The target is an HTH cro/C1-type domain-containing protein from Phascolarctobacterium.

Target sequence: MEKSTEDLQSELTQAQSYDEFYYKNTSEIKFPSAVDYLNYLLDLKGITNKADFIKKTNLERTYVYHILNGNKNPGRDKLIILALAAQANITETQNLLKYAGERPLYVRDRRDGLIFYAIEHGKDLDAVNILLDENNLEILK

Starting binder: MTYESPEEFRAELKKFGEEFQKLVEEYLKNPGDPKAKKEFIEAVEFMAEQLREMLEAFIKLLRSQ

Predicted structure:
Amino acid sequence: MEKSTEDLQSELTQAQSYDEFYYKNTSEIKFPSAVDYLNYLLDLKGITNKADFIKKTNLERTYVYHILNGNKNPGRDKLIILALAAQANITETQNLLKYAGERPLYVRDRRDGLIFYAIEHGKDLDAVNILLDENNLEILK
Amino acid sequence: MTYESPEEFRAELKKFGEEFQKLVEEYLKNPGDPKAKKEFIEAVEFMAEQLREMLEAFIKLLRSQ
Repeated sequence: MEKSTEDLQSELTQAQSYDEFYYKNTSEIKFPSAVDYLNYLLDLKGITNKADFIKKTNLERTYVYHILNGNKNPGRDKLIILALAAQANITETQNLLKYAGERPLYVRDRRDGLIFYAIEHGKDLDAVNILLDENNLEILK
Repeated sequence: MTYESPEEFRAELKKFGEEFQKLVEEYLKNPGDPKAKKEFIEAVEFMAEQLREMLEAFIKLLRSQ
């Protein structure tokens, strides 16, 4: 029975000390690595054919291999590409960015908003890049 | 996975070969390093699985025609 982030934030705001909050909430304080979360998403989505997944990224096979093994840390756009290839929904995509320490897709940013829209409407990487290019925005590469 | 045409498979196979050649060239820069050898063997095993999946998809295409 995990608490919501909003509930935890409220408890922090009202806590008389951080230690009081920590005592009550030890099991809620966890943060997976981005690579662990990405591998979790591949399993959750039933993606067992890695050749197909990699093809959908348009990235080099050895680069993606090193990401999945934790040997390379992809930048923000690479993470969005990987999320799209994994068919991640918006919540999963935002979690992947968060666990990587990257800024979330922010809907008041036009480029991020287009990517957000595309994810919500089930667009794949090629379709997202067409939309970005049509709007004179840098494509995901 | 499947391919839309033999031409698509040919293009993917060429890309695979270029990626594999780069892998071999990187290993050859440090041939005596045990860590480099271990990492290379693991990468080759990954590439072998990739090729197997690509070939299976190509066979599927050929059988569907």

All structures and effects on binding here come from computational prediction, not measurement.

## Mutant 1: K22R

The K22R mutant's predicted grip is looser than the starting design's. Lys22, on the binder's first helix, forms a salt bridge with the target's loop residue Glu60. Arginine keeps the charge, yet the mutant cannot be placed reliably, so the contacts leave the loss unexplained.

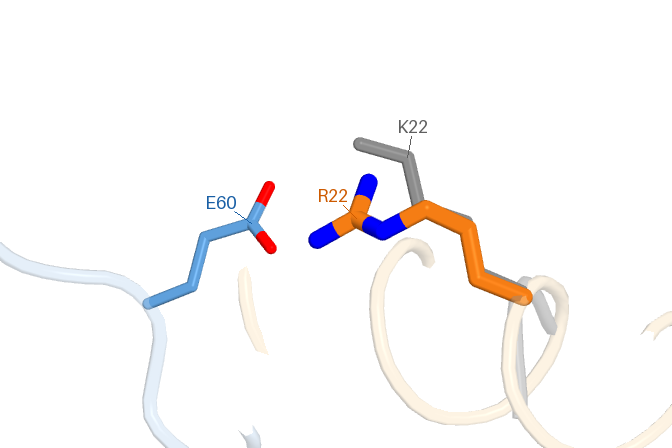
K22R overlaid on the earlier pose beside Glu60, with the old side chain gray, the new one orange and target residues blue. Only one of the repeated predictions is pictured each time, with dashes for its possible hydrogen bonds; the discussion ignores those that don't recur across predictions.

## Mutant 2: E8W and F46M

With E8W and F46M introduced, predicted affinity falls. In the binder, Glu8 pairs with target Lys55, while Phe46 on the second helix rests against target Ile54, Arg61 and Tyr65. The binding mode becomes uncertain, and losing either the charge or the ring could be responsible.

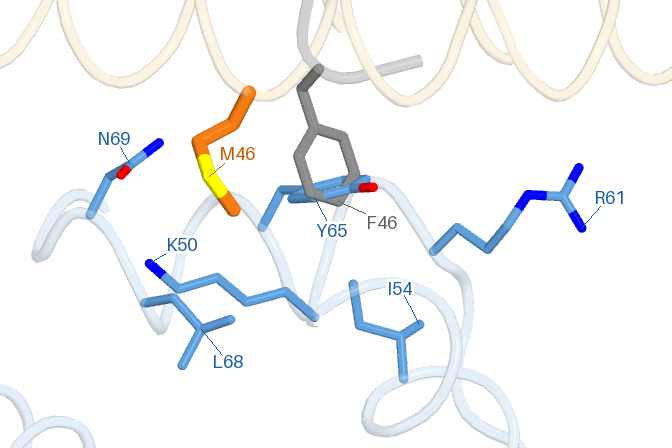
F46M with target Ile54, Arg61, Tyr65 and their neighbors.

## Mutant 3: E26D and A43V

For E26D with A43V, the affinity prediction goes up. Binder position 26 makes no lasting contact as either acid. On the second helix, Ala43 only grazes target Tyr65, whereas valine nestles against Thr62 and Tyr65, and neighboring binder Glu42 now leans on that tyrosine and hydrogen-bonds to it. Better filling by valine is the likely explanation, though it is not tested alone. Both substitutions enter the running best.

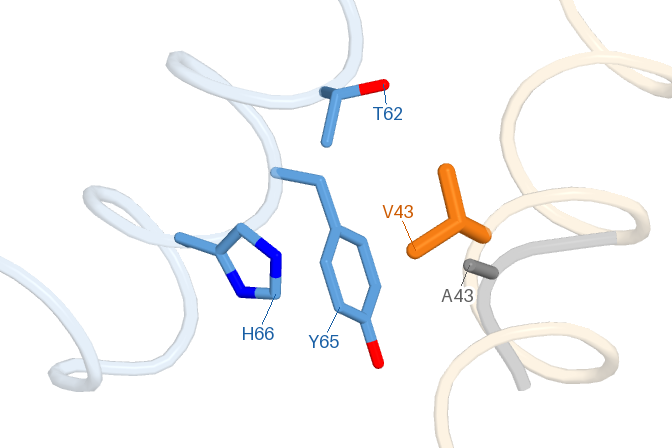
A43V beside target Thr62, Tyr65 and His66.

## Mutant 4: E12M and L23F

Next to the running best, the E12M, L23F mutant is predicted to bind far worse. On the binder's first helix, Glu12 touches target Lys55 and forms a salt bridge with Arg61, while Leu23 brushes Thr62. No dependable complex emerges. Methionine cannot supply the salt bridge, but the bulkier phenylalanine may also contribute.

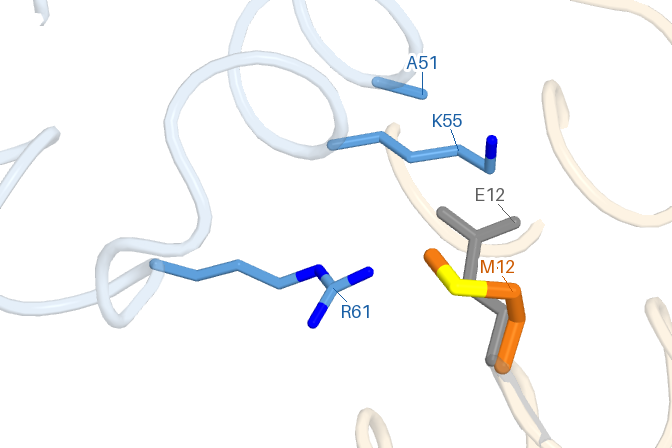
E12M overlaid on the earlier pose, with target Ala51, Lys55 and Arg61.

## Mutant 5: M54W

The M54W mutant's modelled grip is much looser. Met54, on the binder's second helix, only just reaches target Ala51 and Arg61. With tryptophan the placement is unresolved; perhaps a large, rigid ring cannot fit where a flexible chain does.

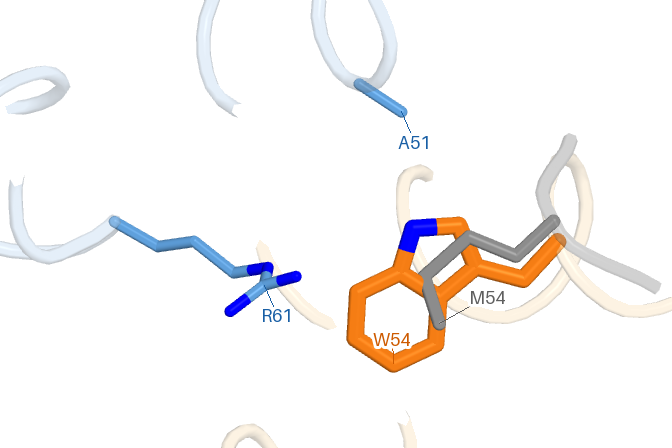
M54W near target Ala51 and Arg61.

## Mutant 6: E53Q

With E53Q introduced, computed affinity drops. Binder Glu53 lies against target Asn49 and Ala51. Glutamine keeps both contacts and adds a hydrogen bond to the Ala51 backbone, while binder Glu42 stops leaning on target Tyr65. The negative charge may matter, but the local contacts do not explain the decline.

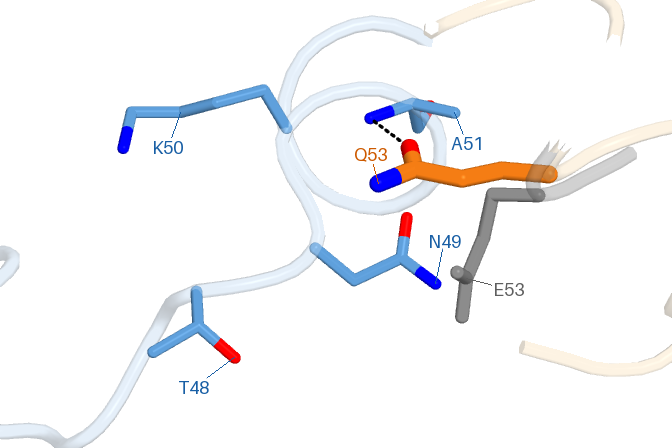
E53Q with target Thr48, Asn49, Lys50 and Ala51.

## Mutant 7: L23Q and R52F

For L23Q with R52F, the affinity prediction is sharply down. Binder Leu23 makes only glancing contact with target Thr62, and binder Arg52 has no regular partner on the target. The mutant finds no clear docking position. Such sparse contacts explain little, though either change in polarity might unsettle the binder's own helices.

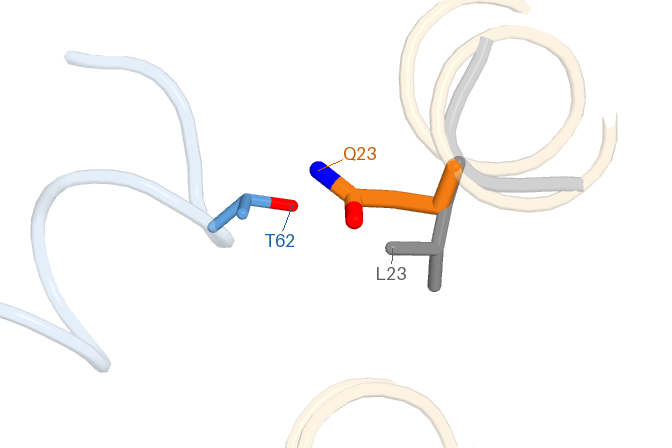
L23Q overlaid on the earlier pose beside target Thr62.

## Mutant 8: F16Y and E49R

Against the running best, the F16Y, E49R mutant is expected to bind much worse. Phe16, on the binder's first helix, lies against target Arg61, while binder Glu49 makes no persistent contact. The complex is now poorly defined, and the added hydroxyl cannot be separated from the charge reversal as a cause.

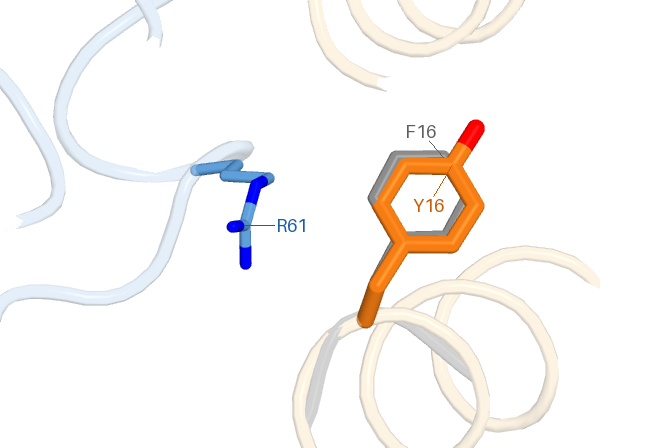
F16Y overlaid on the earlier pose beside target Arg61.

## Mutant 9: E19V and E42D

With E19V and E42D, the predicted grip is far looser. Binder Glu19 lies along target Glu60 and Arg61, engaging the arginine through both a salt bridge and a backbone hydrogen bond. Binder Glu42 hydrogen-bonds to target Tyr65. Valine cannot make those polar interactions and aspartate has less reach, either of which might explain why no convincing complex forms.

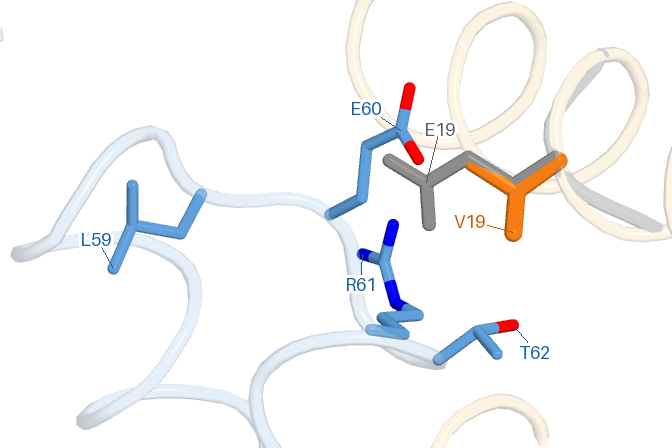
E19V overlaid on the earlier pose, with target Leu59, Glu60, Arg61 and Thr62.

## Mutant 10: E42Q and E56R

With E42Q and E56R introduced, predicted affinity rises substantially. On the binder's second helix, Gln42 gives up the glutamate's hydrogen bond and merely skims target Tyr65, and position 56 has no stable contact before or after. Elsewhere, binder Met1 and Tyr3 settle against target Lys55, and binder Lys15 hydrogen-bonds to the backbone of target Asn58. Binder Glu12 loses touch with Lys55, and binder Gln50 loses a hydrogen bond to Arg61.

The gain therefore looks indirect, perhaps a reseating of the binder as it becomes less negative, and neither substitution can take sole credit. Both join the running best.

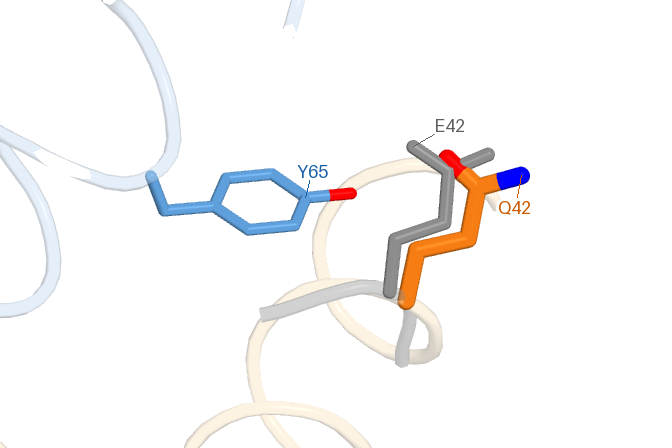
E42Q beside target Tyr65.

## Mutant 11: K22R and F46N

For K22R with F46N, the affinity forecast is steeply down, and the binder has no trustworthy placement. Binder Lys22 pairs with target Glu60, and binder Phe46 covers target Ile54, Arg61 and Tyr65. Small, polar asparagine is probably a poor stand-in for that ring, but K22R was already unfavorable alone.

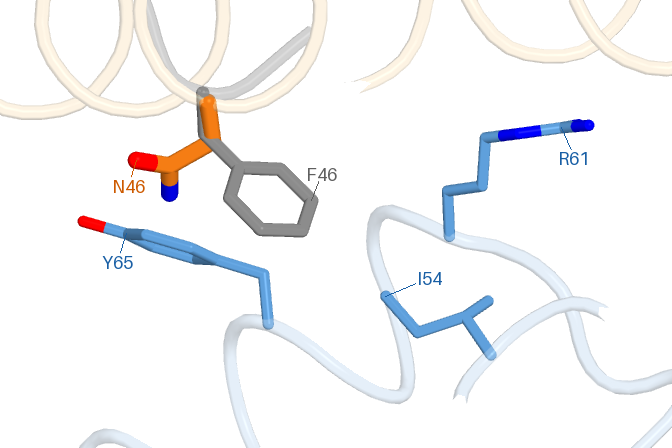
F46N overlaid on the earlier pose, with target Ile54, Arg61 and Tyr65.

## Mutant 12: F46L and E53Q

Compared with the running best, the F46L, E53Q mutant is predicted to bind far worse. Binder Phe46 sits on its usual patch and Glu53 against target Ala51, but the mutant's contacts cannot be read reliably. Leucine is hydrophobic without being flat, so ring shape may matter, although E53Q carried its own penalty earlier.

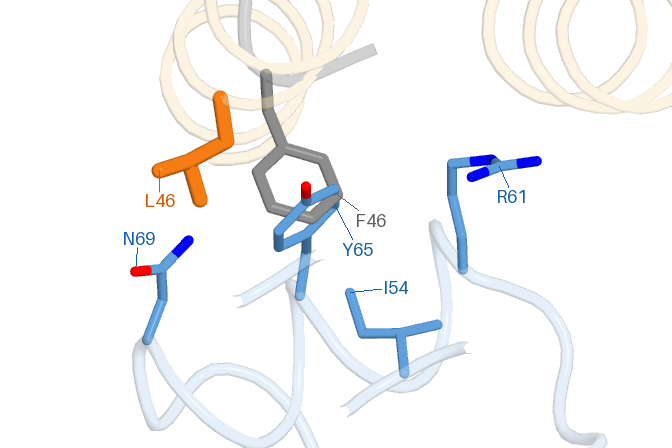
F46L with target Ile54, Arg61, Tyr65 and Asn69.

## Mutant 13: M1W and F16Q

With M1W and F16Q, the computed grip is much weaker. Met1, in the binder's N-terminal loop, drapes over target Ala51, Asp52 and Lys55, while binder Phe16 flanks target Arg61. The mutant's orientation is uncertain. Extra bulk at the terminus or loss of the ring beside the arginine could each be the cause.

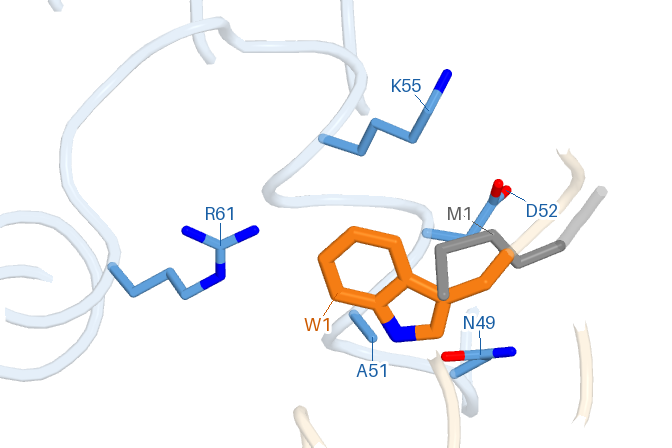
M1W overlaid on the earlier pose, with target Ala51, Asp52, Lys55 and their neighbors.

## Mutant 14: M1S and Q50T

With M1S and Q50T introduced, modelled affinity falls a long way, and no well-defined complex remains. Binder Met1 and Gln50 both contact target Ala51, and Gln50 also lies against Arg61. Both replacements are shorter, so together they may leave this patch underfilled.

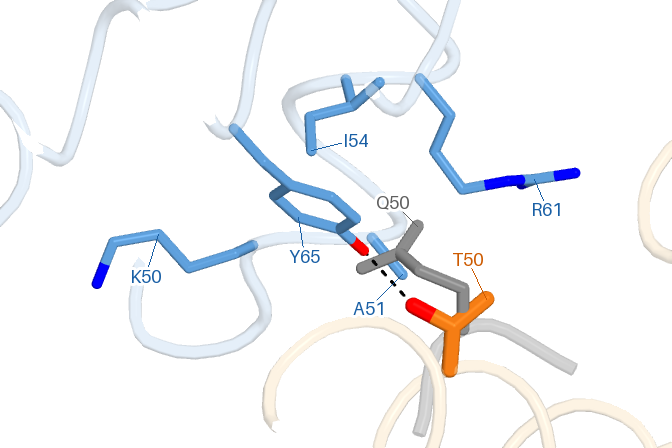
Q50T with target Ala51, Arg61 and their neighbors.

## Mutant 15: Q50D

For Q50D, the affinity prediction is strongly down. Binder Gln50 rests against target Ala51 and Arg61; aspartate instead forms a salt bridge with Arg61 and contacts and hydrogen-bonds to Tyr65. The binder shifts, bringing its Leu23, Glu39 and Gln42 against target Thr62, Asn71 and Asn69, respectively, while Met1 leaves its patch. The attractive new salt bridge apparently comes at the cost of the overall fit.

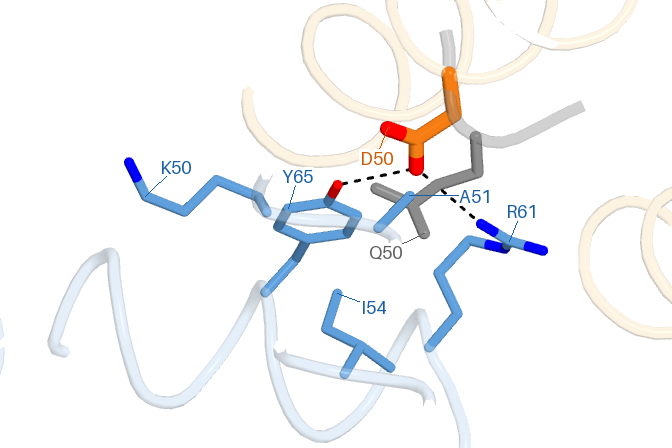
Q50D with target Ala51, Arg61, Tyr65 and their neighbors.

## Mutant 16: E12D

Next to the running best, the E12D mutant is predicted to bind better. The shorter acid on the binder's first helix keeps the salt bridge with target Arg61. Binder Lys15 gains a hydrogen bond to the backbone of target Leu59, while binder Glu39 loses contact with target His66. Aspartate may let the helix sit more snugly against the target's loop, and E12D joins the running best.

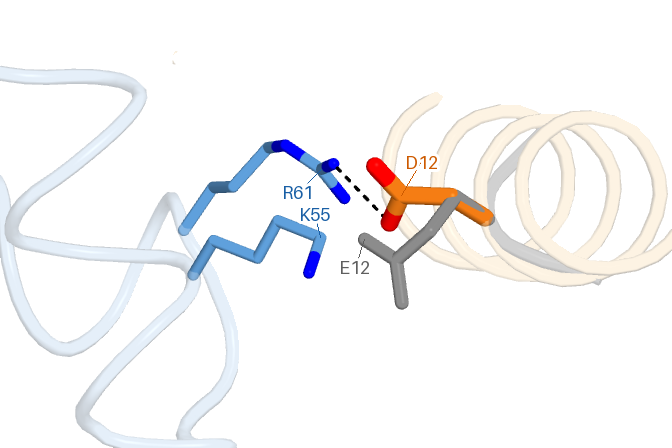
E12D with target Lys55 and Arg61.

## Mutant 17: M1S and E53H

With M1S and E53H, the expected grip is looser. Binder Ser1 exchanges methionine's contacts with target Ala51, Asp52 and Lys55 for hydrogen bonding to Asp52. Binder His53 keeps the contact with Ala51 but loses the glutamate's contact and hydrogen bond with target Asn49. The new polar bonding seems not to repay the combined losses.

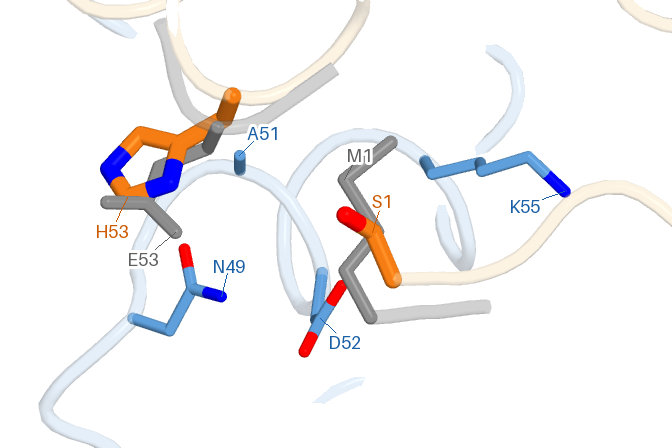
M1S and E53H with target Asn49, Ala51, Asp52 and Lys55.

## Mutant 18: F46Y

With F46Y introduced, predicted affinity drops steeply. Binder Tyr46 keeps target Tyr65 but leaves Ile54 and Arg61, reaching over to hydrogen-bond with Asn69. Binder Met1 and Tyr3 come off target Lys55, and Met1 off Ala51, although new contacts appear with target Asp52, Arg61 and Thr62. The hydroxyl seems to draw the ring out of its seat toward a polar partner.

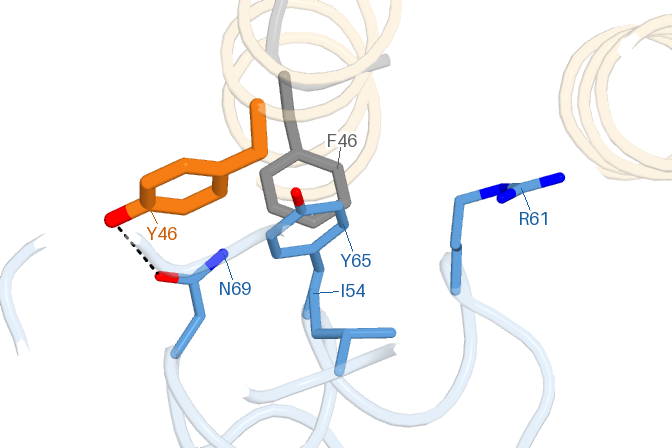
F46Y with target Ile54, Arg61, Tyr65 and Asn69.

## Mutant 19: E8D and F46K

For E8D with F46K, the affinity prediction is far lower, and the docking is unreliable. Shortening binder Glu8 may strain its salt bridge with target Lys55. Lysine in place of binder Phe46 would put a positive charge near target Arg61 and remove the ring from Ile54 and Tyr65. The two effects cannot be separated.

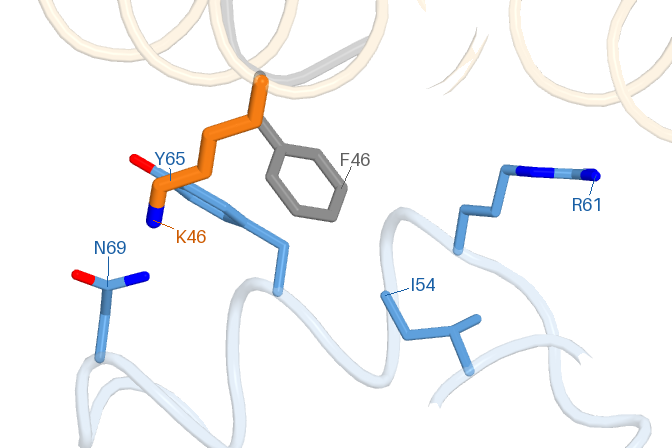
F46K overlaid on the earlier pose, with target Ile54, Arg61, Tyr65 and Asn69.

## The final design

The best design overall is mutant 16, carrying E12D, E26D, E42Q, A43V and E56R. Its interface is modelled with confidence, and it is predicted to bind far better than the starting design.

Final binder: MTYESPEEFRADLKKFGEEFQKLVEDYLKNPGDPKAKKEFIQVVEFMAEQLREMLRAFIKLLRSQ

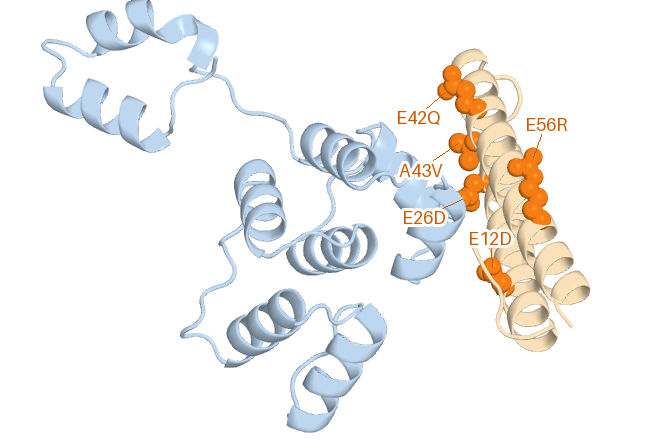
The whole final complex, with the target pale blue, the binder pale orange and side chains that differ from the start as orange spheres.

## What this target wants

The predictions favor a binder built around target Arg61, with acids at binder positions 12 and 19 to pair with it, and Phe16, Phe46, Met47 and Gln50 enclosing it. Aspartate does better than glutamate at 12. Phenylalanine is preferred at 46, spanning target Ile54, Arg61 and Tyr65: every mutant replacing it fares worse, though only tyrosine is tested alone.

Around that center, the favored binder has valine at 43 against target Tyr65, and lysine at 15 bonding to the backbone of the target's Asn58–Leu59 loop. Binder Met1, Tyr3 and Glu8 gather around target Lys55, and binder Glu53 meets target Asn49 and Ala51. Asp26 arrives with Val43, and Gln42 with Arg56, so their individual worth is unknown.

The predictions disfavor tryptophan at binder position 54, arginine at 22, glutamine at 53, aspartate at 50 and tyrosine at 46. The last three each add a hydrogen bond or salt bridge and still lose, so a new polar contact looks worthwhile only if the rest of the interface stays seated.